# A minibinder against a DmmA-like C-terminal domain

A methionine stood out from a surface loop of the target, close to the end of a helix and a run of three glutamates. This site belonged to a dimethylamine monooxygenase subunit DmmA-like C-terminal domain-containing protein from Bacillales, and the design facing it was a 94-residue minibinder. All structures and changes in binding described here were computed, and none was checked by measurement.

Target sequence: MTVSLINGKRKYIFCGDEASLEVLQPIIYEVKKKELPFEIVPLDSSTLQNLLSSQKMGTFLYIAAPWKLKREIEKMAWSIGYSEEEMISVGIGPKPMNVFCCRCHGITEKINLIVDEEITCSHCELQLVVSDHYSSLRDAHLGYVAKL

Starting binder: GLLKLMKQNPQLFAFVKAEYERRKAAGMSEEEIEYEVNKHAKRFSAALDARAEAEGKVDPKIPREEEMTVNQRGRLVMYMLKVIRGEKVNDDDN

A model of the two together, with the target as the first chain:
Amino acid sequence: MTVSLINGKRKYIFCGDEASLEVLQPIIYEVKKKELPFEIVPLDSSTLQNLLSSQKMGTFLYIAAPWKLKREIEKMAWSIGYSEEEMISVGIGPKPMNVFCCRCHGITEKINLIVDEEITCSHCELQLVVSDHYSSLRDAHLGYVAKL
Amino acid sequence: GLLKLMKQNPQLFAFVKAEYERRKAAGMSEEEIEYEVNKHAKRFSAALDARAEAEGKVDPKIPREEEMTVNQRGRLVMYMLKVIRGEKVNDDDN
């Protein structure tokens, strides 16, 4: 964990649930100690969108959330108007991995996947072995037929 | 309104227009142009704001309550793109 306080911002928003925000506590502590303007915001999507939309220019956004929710919050912030330079995000917990089925081309999402692990395709039920070949086009690891 | 904000932000408008025209001449699709111009204009706007703050130059004609929000900045860039493309625009995004 190497996220630090970005200096020179008018206000800091910390988005996350209580557990996820633990990784941001050193930064939150520093902001409090320096008496910088800040808010800690719950992950309720309706409240979060309205709050993020009303922030003035010069606001910096820190996001801490489980990986899937983190991506959703990033997309929300982008659609509201935040630039990549106005936010930093941290994914918490196991990262979901996608496996591309060589037969049906369906995507099977699994957490805690290990390369060479055998999984069942969620779409066609073929037994796949998870490869270490990542396809950026598919945003997935290639799965091939499990050997006998 | 967004028309007033556009007139108050001529550097951003010039940037958006230049980025649009350059990418249009390069043969990019309108969808690709919209994405790329939006991305770079947000970055440019953030840099302008940071420079003004560092220099102590806040626009005195904009009352504190009328300072642009991050959302208004995002909407402003899209509004500028519509104006540059000659599309019908609506100034009701306050």

At the start, binder helix 3 lay across target W78 and the acidic E85 and E86. The following binder loop ran alongside target S54 to M57, the methionine in question, and helix 4 began against target I80 to Y82. Each mutant was made from the incumbent, the best binder up to that point.

## Helix 2, the loop and helix 3

Mutant 1 changed A to R at position 18, in helix 2. As far as binding the target went, this was predicted to be severely detrimental. Binder A18 had made no lasting contact with the target, and the mutant could not be placed reliably. The contacts did not explain the loss, although a long, charged side chain might have disturbed the binder's own packing. The starting design was kept.

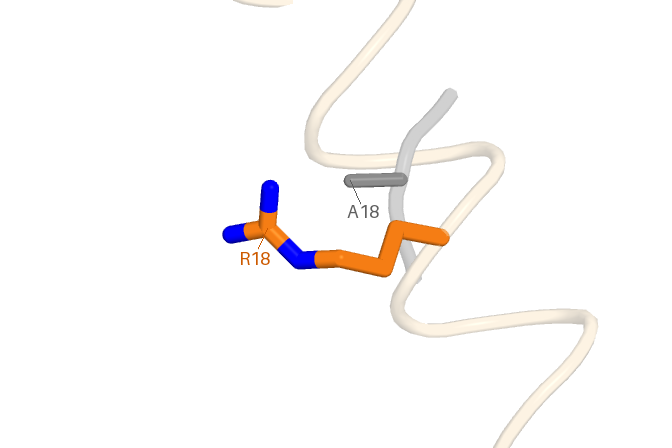
A to R at position 18, with the old side chain gray and the new one orange; target residues, blue in the close-ups, were too distant to draw here. Dashes in these pictures mark polar contacts in a single prediction; only those that persist from model to model count as bonds in the text.

Mutant 2, E to I at loop position 65 — predicted call: far worse. Binder E65 had hydrogen-bonded through its backbone to target K56, whereas the mutant had no dependable bound arrangement. Isoleucine offers the same backbone groups, so its branching close to the main chain may have been awkward for this loop. The mutation was dropped.

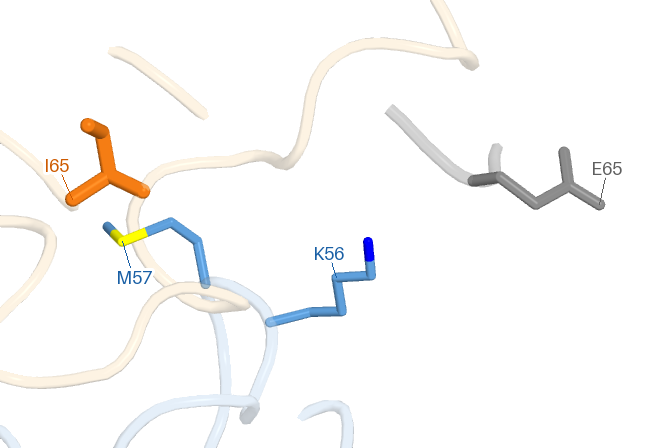
E to I at position 65, laid onto the earlier design's pose, with target K56 and M57.

In our computational screen, mutant 3, K to H at position 42 in helix 3, was predicted to weaken binding greatly. The lysine had donated a hydrogen bond to the backbone of target W78 and rested against G81 and S83. No convincing complex emerged with histidine, which is shorter and mostly uncharged and probably could not replace a long cation beside an acidic patch. The binder kept K42.

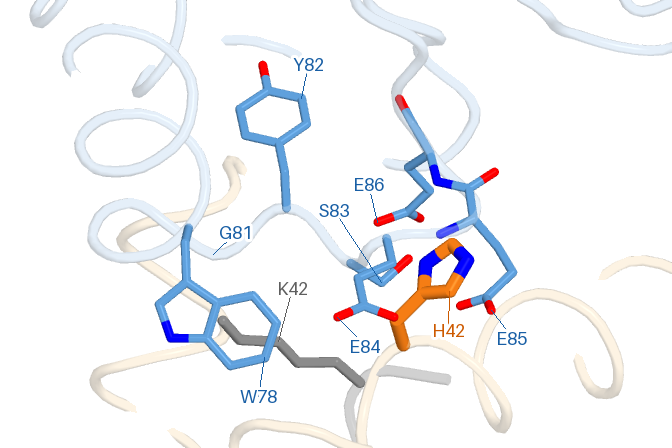
K to H at position 42, overlaid on the earlier pose, with target W78 and G81 through E86.

## Helix 4 and the loop leading into it

Mutant 4 replaced G with F at position 74, in helix 4. Predicted outcome: gain of affinity. Glycine had only grazed target I80 and G81, while the phenyl ring lay against S79, I80 and G81, presumably filling empty space over the end of the target helix.

The binder also shifted. Its K39 left target W78 for packing and a salt bridge with E84, and its K42 moved against target M57, giving up the bond to W78 and the packing on G81. The ring and the new seating could both have contributed. This mutant became the incumbent.

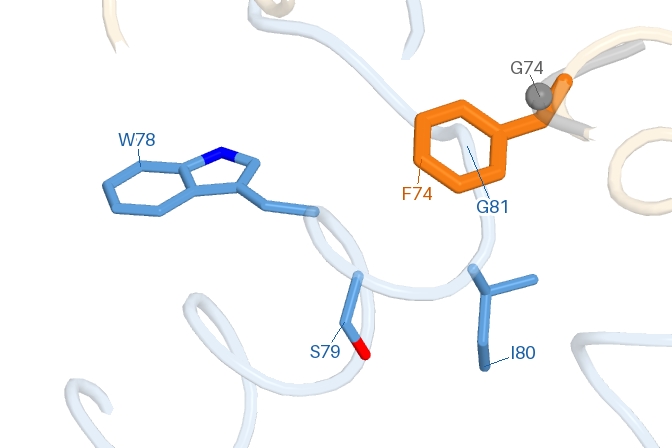
G to F at position 74, with target W78, S79, I80 and G81.

Mutant 5 combined E to L at position 65 with N to L at position 71. For binding, the pair was predicted to be highly detrimental. In the incumbent, binder E65 now leaned on target M57, while binder N71, early in helix 4, touched target S53 and hydrogen-bonded to the backbone of I80. The mutant gave no trustworthy placement. A leucine side chain cannot make that bond, but this pair alone could not show which mutation was responsible. It was set aside.

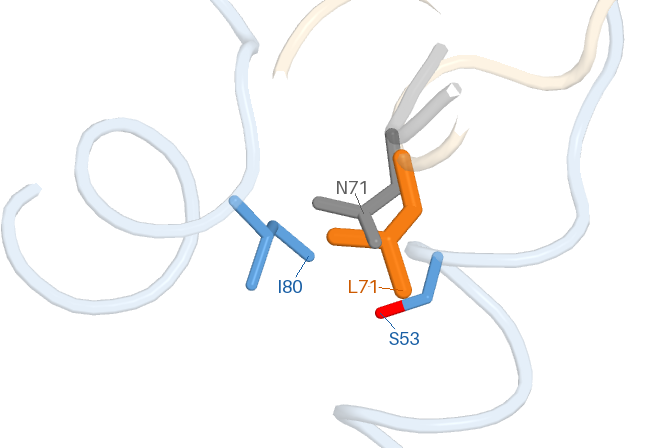
N to L at position 71, with target S53 and I80.

Mutant 6, L to E at position 48 and M to F at position 68 — predicted call: better. Binder position 48, in helix 3, had no persistent target contact before or after. Loop position 68 kept its backbone-to-backbone hydrogen bond with target M57. The contacts therefore left the gain unexplained, and neither mutation could take the credit alone. Both joined F74 in the incumbent.

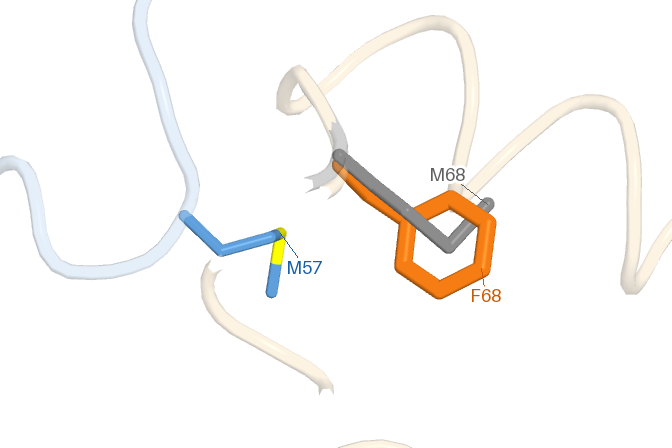
M to F at position 68, with target M57.

## The loop and helix 3, around the target's methionine and glutamates

Mutant 7, E to D at position 66 and T to N at position 69, was predicted to leave binding essentially unchanged. Binder D66 made the same backbone hydrogen bond to target R10 as E66 had, and N69 sat against target S54 as T69 had. Exchanging one acid for another and one small polar residue for another apparently preserved what the loop needed. Neither mutation was carried forward.

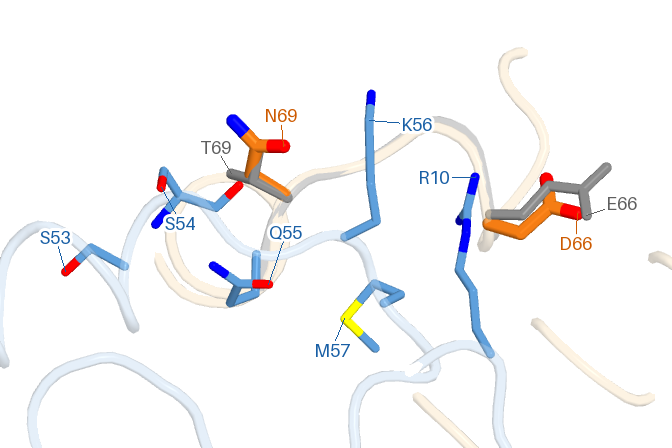
T to N at position 69 and E to D at position 66, with target R10 and S53 through M57.

Mutant 8 carried K to A at position 42 and F to H at position 68. Predicted outcome: a large loss of affinity. Binder K42 had been lying against target M57 and E86, with a salt bridge to E86 and a hydrogen bond to the G81 backbone. Binder F68 had supplied the main-chain bond to M57. The mutant could not be positioned with confidence. Removing the lysine's reach and charge was a plausible cause, though the more polar ring at 68 might also have hurt. The incumbent stayed.

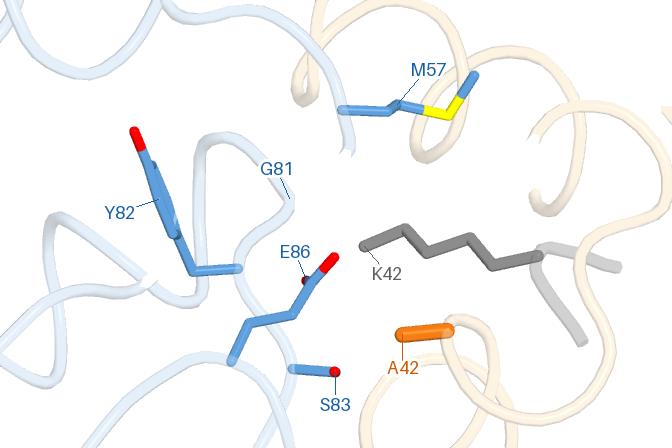
K to A at position 42, with target M57, G81, Y82, S83 and E86.

Mutant 9 changed E to L at position 65, this time alone. As far as binding went, it was predicted to be beneficial. Leucine lay against target M57 as glutamate had, and binder K42 gained a hydrogen bond to target S83. A hydrocarbon side chain probably suited the methionine better than a carboxylate did, and L65 entered the incumbent.

This cast suspicion on L71 in mutant 5, although positions 48 and 68 had changed since. Likewise, the contrast with isoleucine in mutant 2 could have reflected either side-chain shape or the different background.

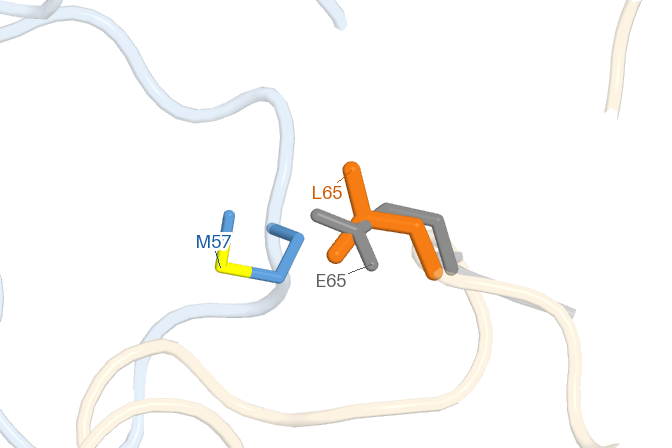
E to L at position 65, with target M57.

Mutant 10, R to S at position 43 in helix 3 — predicted call: no real difference. The arginine had formed a salt bridge with target E85, and serine made no regular contact in its place. Exposed ion pairs often contribute little because water solvates both partners well, which may have been the case here. The incumbent retained R43.

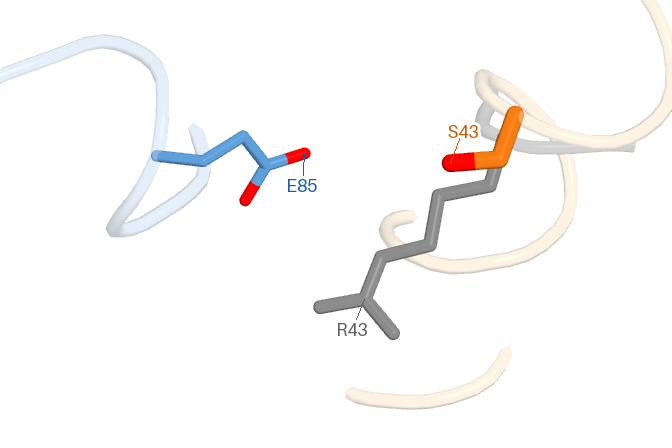
R to S at position 43, with target E85.

## Helix 4 and the loop, near the end of the target helix

Mutant 11, V to Y at position 70 and F to S at position 74, was computed to weaken binding. Binder V70 had nestled among target Q55, M57, G81 and Y82. Tyrosine kept those contacts and the main-chain bond to Q55, reached target K56, T59 and E86, and hydrogen-bonded to E86 and the backbones of G58 and T59. Binder S74, however, only skimmed target S79 and I80.

Elsewhere, binder T69 gained contact with target Q55, K39 lost its packing on E84 and E85, and N71 lost its bond to I80. The tyrosine may have failed to make up for the missing phenyl ring, or may itself have crowded the site. The pair was rejected.

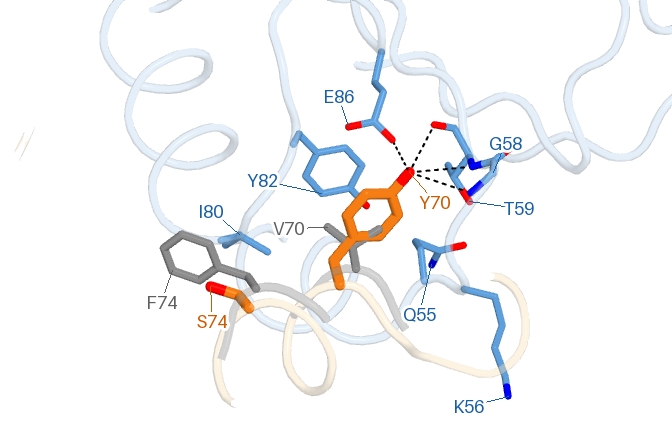
V to Y at position 70 and F to S at position 74, with target Q55, K56, G58, T59, I80, Y82 and E86.

Mutant 12 paired L to Y at position 65 with F to K at position 74. Predicted outcome: loss of affinity. Binder Y65 still touched target M57. K74 hydrogen-bonded to the backbones of target W78 and S79, but of the ring's packing partners it kept only G81. Binder V70 gained contact with target I80, while binder N38 and N71 lost their bonds to target G81 and S53, respectively. Polar bonds seemed a poor trade for aromatic packing, although Y65 could not be cleared of blame. The incumbent was unchanged.

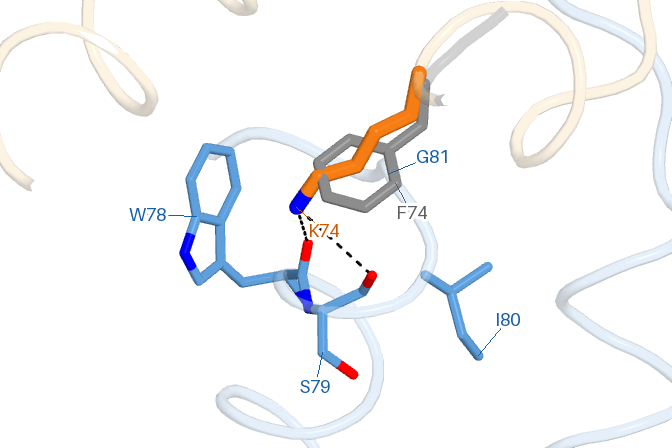
F to K at position 74, with target W78, S79, I80 and G81.

Mutant 13 changed T to L at loop position 69. Its predicted effect on binding was strongly detrimental. Threonine had rested on target S54, and with leucine no reliable complex was found. Threonine and the asparagine tolerated in mutant 7 are both good at capping the start of a helix, so leucine may have removed that support from helix 4. T69 was kept.

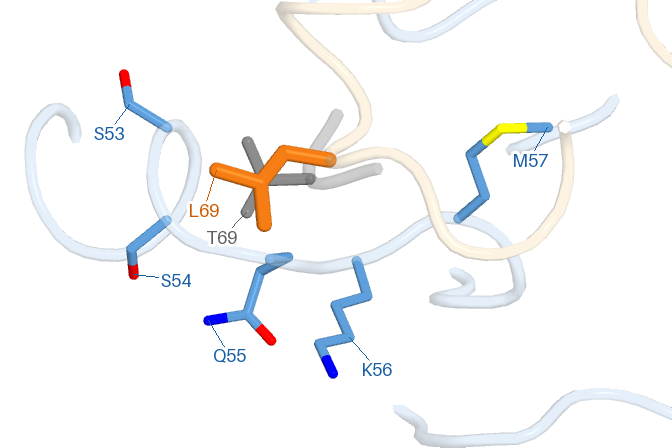
T to L at position 69, superimposed on the earlier pose, with target S53 through M57.

## Along helices 3 and 4 and the loop between them

Mutant 14, Y to A at position 35 in helix 3 — predicted call: about the same. Tyrosine had lain against target W78 and hydrogen-bonded to the E84 backbone, and alanine did neither. Binder N71 gained packing on target I80 but lost its main-chain bond to S53. Despite its size, the tyrosine appeared to contribute little overall. The mutation was not adopted.

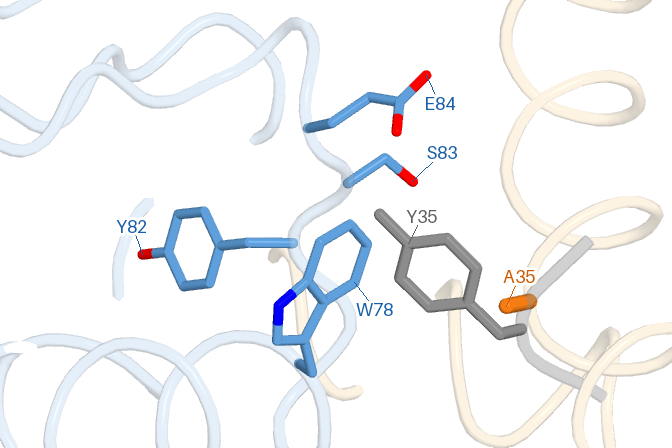
Y to A at position 35, with target W78, Y82, S83 and E84.

Mutant 15, E to I at position 32 and R to L at position 73, was predicted to weaken binding. Neither residue at 32, in helix 3, engaged the target steadily, and both residues at 73, in helix 4, touched target M57. Binder Y35 gained a hydrogen bond to target E84, and T69 and N71 gained packing on target Q55 and I80. Against that, binder V70 lost its packing on Q55 and N71 its bond to S53. These mixed changes gave no clear explanation, and both mutations were discarded.

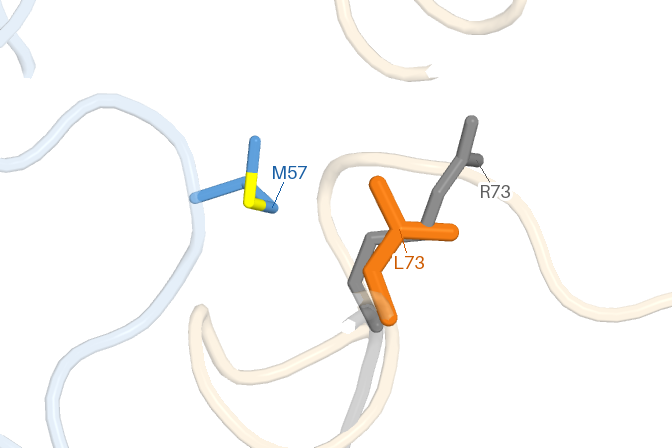
R to L at position 73, with target M57.

Mutant 16 changed F to I at loop position 68. Predicted outcome: a steep loss of affinity. The main-chain bond to target M57 survived, and binder T69 gained contact with Q55. The losses lay in helix 3, where Y35 and N38 gave up their bonds to the backbones of target E84 and G81, and K39 came away from E85. The side chain at 68 may therefore have helped to set the loop against that helix, a job that phenylalanine or flexible methionine could do better than β-branched isoleucine. F68 stayed.

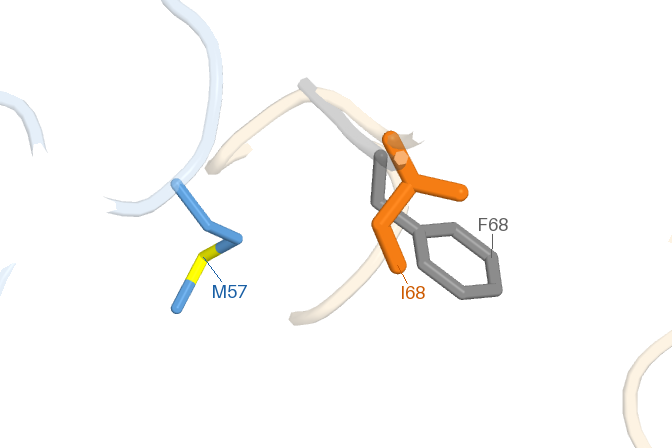
F to I at position 68, with target M57.

Mutant 17 changed N to F at position 71, in helix 4. As far as binding went, it was predicted to be roughly neutral. Phenylalanine kept the main-chain bond and packing with target S53, and it lay against I80 where asparagine had made a hydrogen bond. Binder N38 lost its bond to target G81. The new packing may have offset the lost bonds, so a missing amide alone was unlikely to explain mutant 5. The incumbent kept N71.

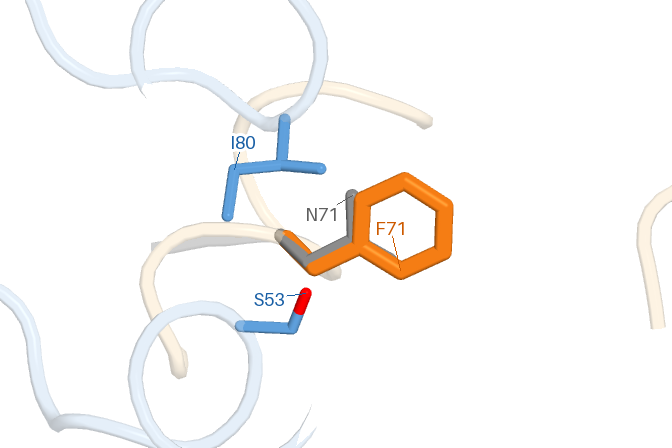
N to F at position 71, with target S53 and I80.

## The whole interface

The best design was mutant 9, which was predicted to bind far better than the start. It carried L to E at position 48, E to L at position 65, M to F at position 68 and G to F at position 74.

Final binder: GLLKLMKQNPQLFAFVKAEYERRKAAGMSEEEIEYEVNKHAKRFSAAEDARAEAEGKVDPKIPRLEEFTVNQRFRLVMYMLKVIRGEKVNDDDN

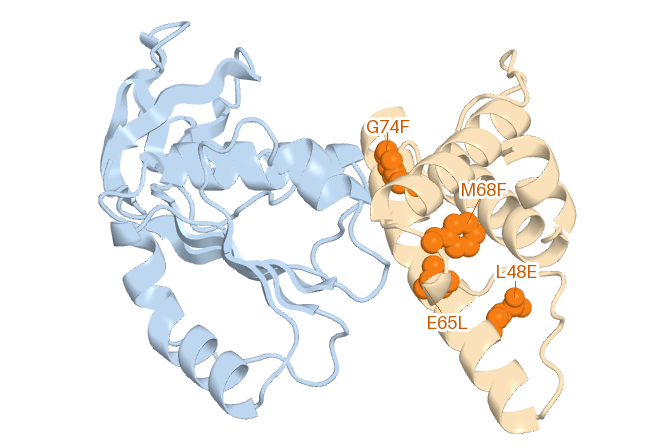
The whole final complex, with the target pale blue, the binder pale orange and the side chains that differ from the start as orange spheres.

The predictions favored a binder whose backbone at positions 68, 70 and 71 paired with that of target M57, Q55 and S53, with nonpolar packing on either side. That meant phenylalanine at 74 over target S79 to G81 and leucine at 65 against M57, with valine at 70 between them. They also favored a long, positive lysine at 42 beside target G81 and E86, a small polar residue at 69, and phenylalanine over isoleucine at 68. Binder positions 35 and 43 tolerated smaller side chains, and 71 accepted asparagine or phenylalanine.

The changes to avoid, according to the predictions, were arginine at 18, histidine at 42, isoleucine at 65 or 68, and leucine at 69. Both double mutants that put a polar residue in place of F74 were also disfavored, even though each brought new hydrogen bonds to the target.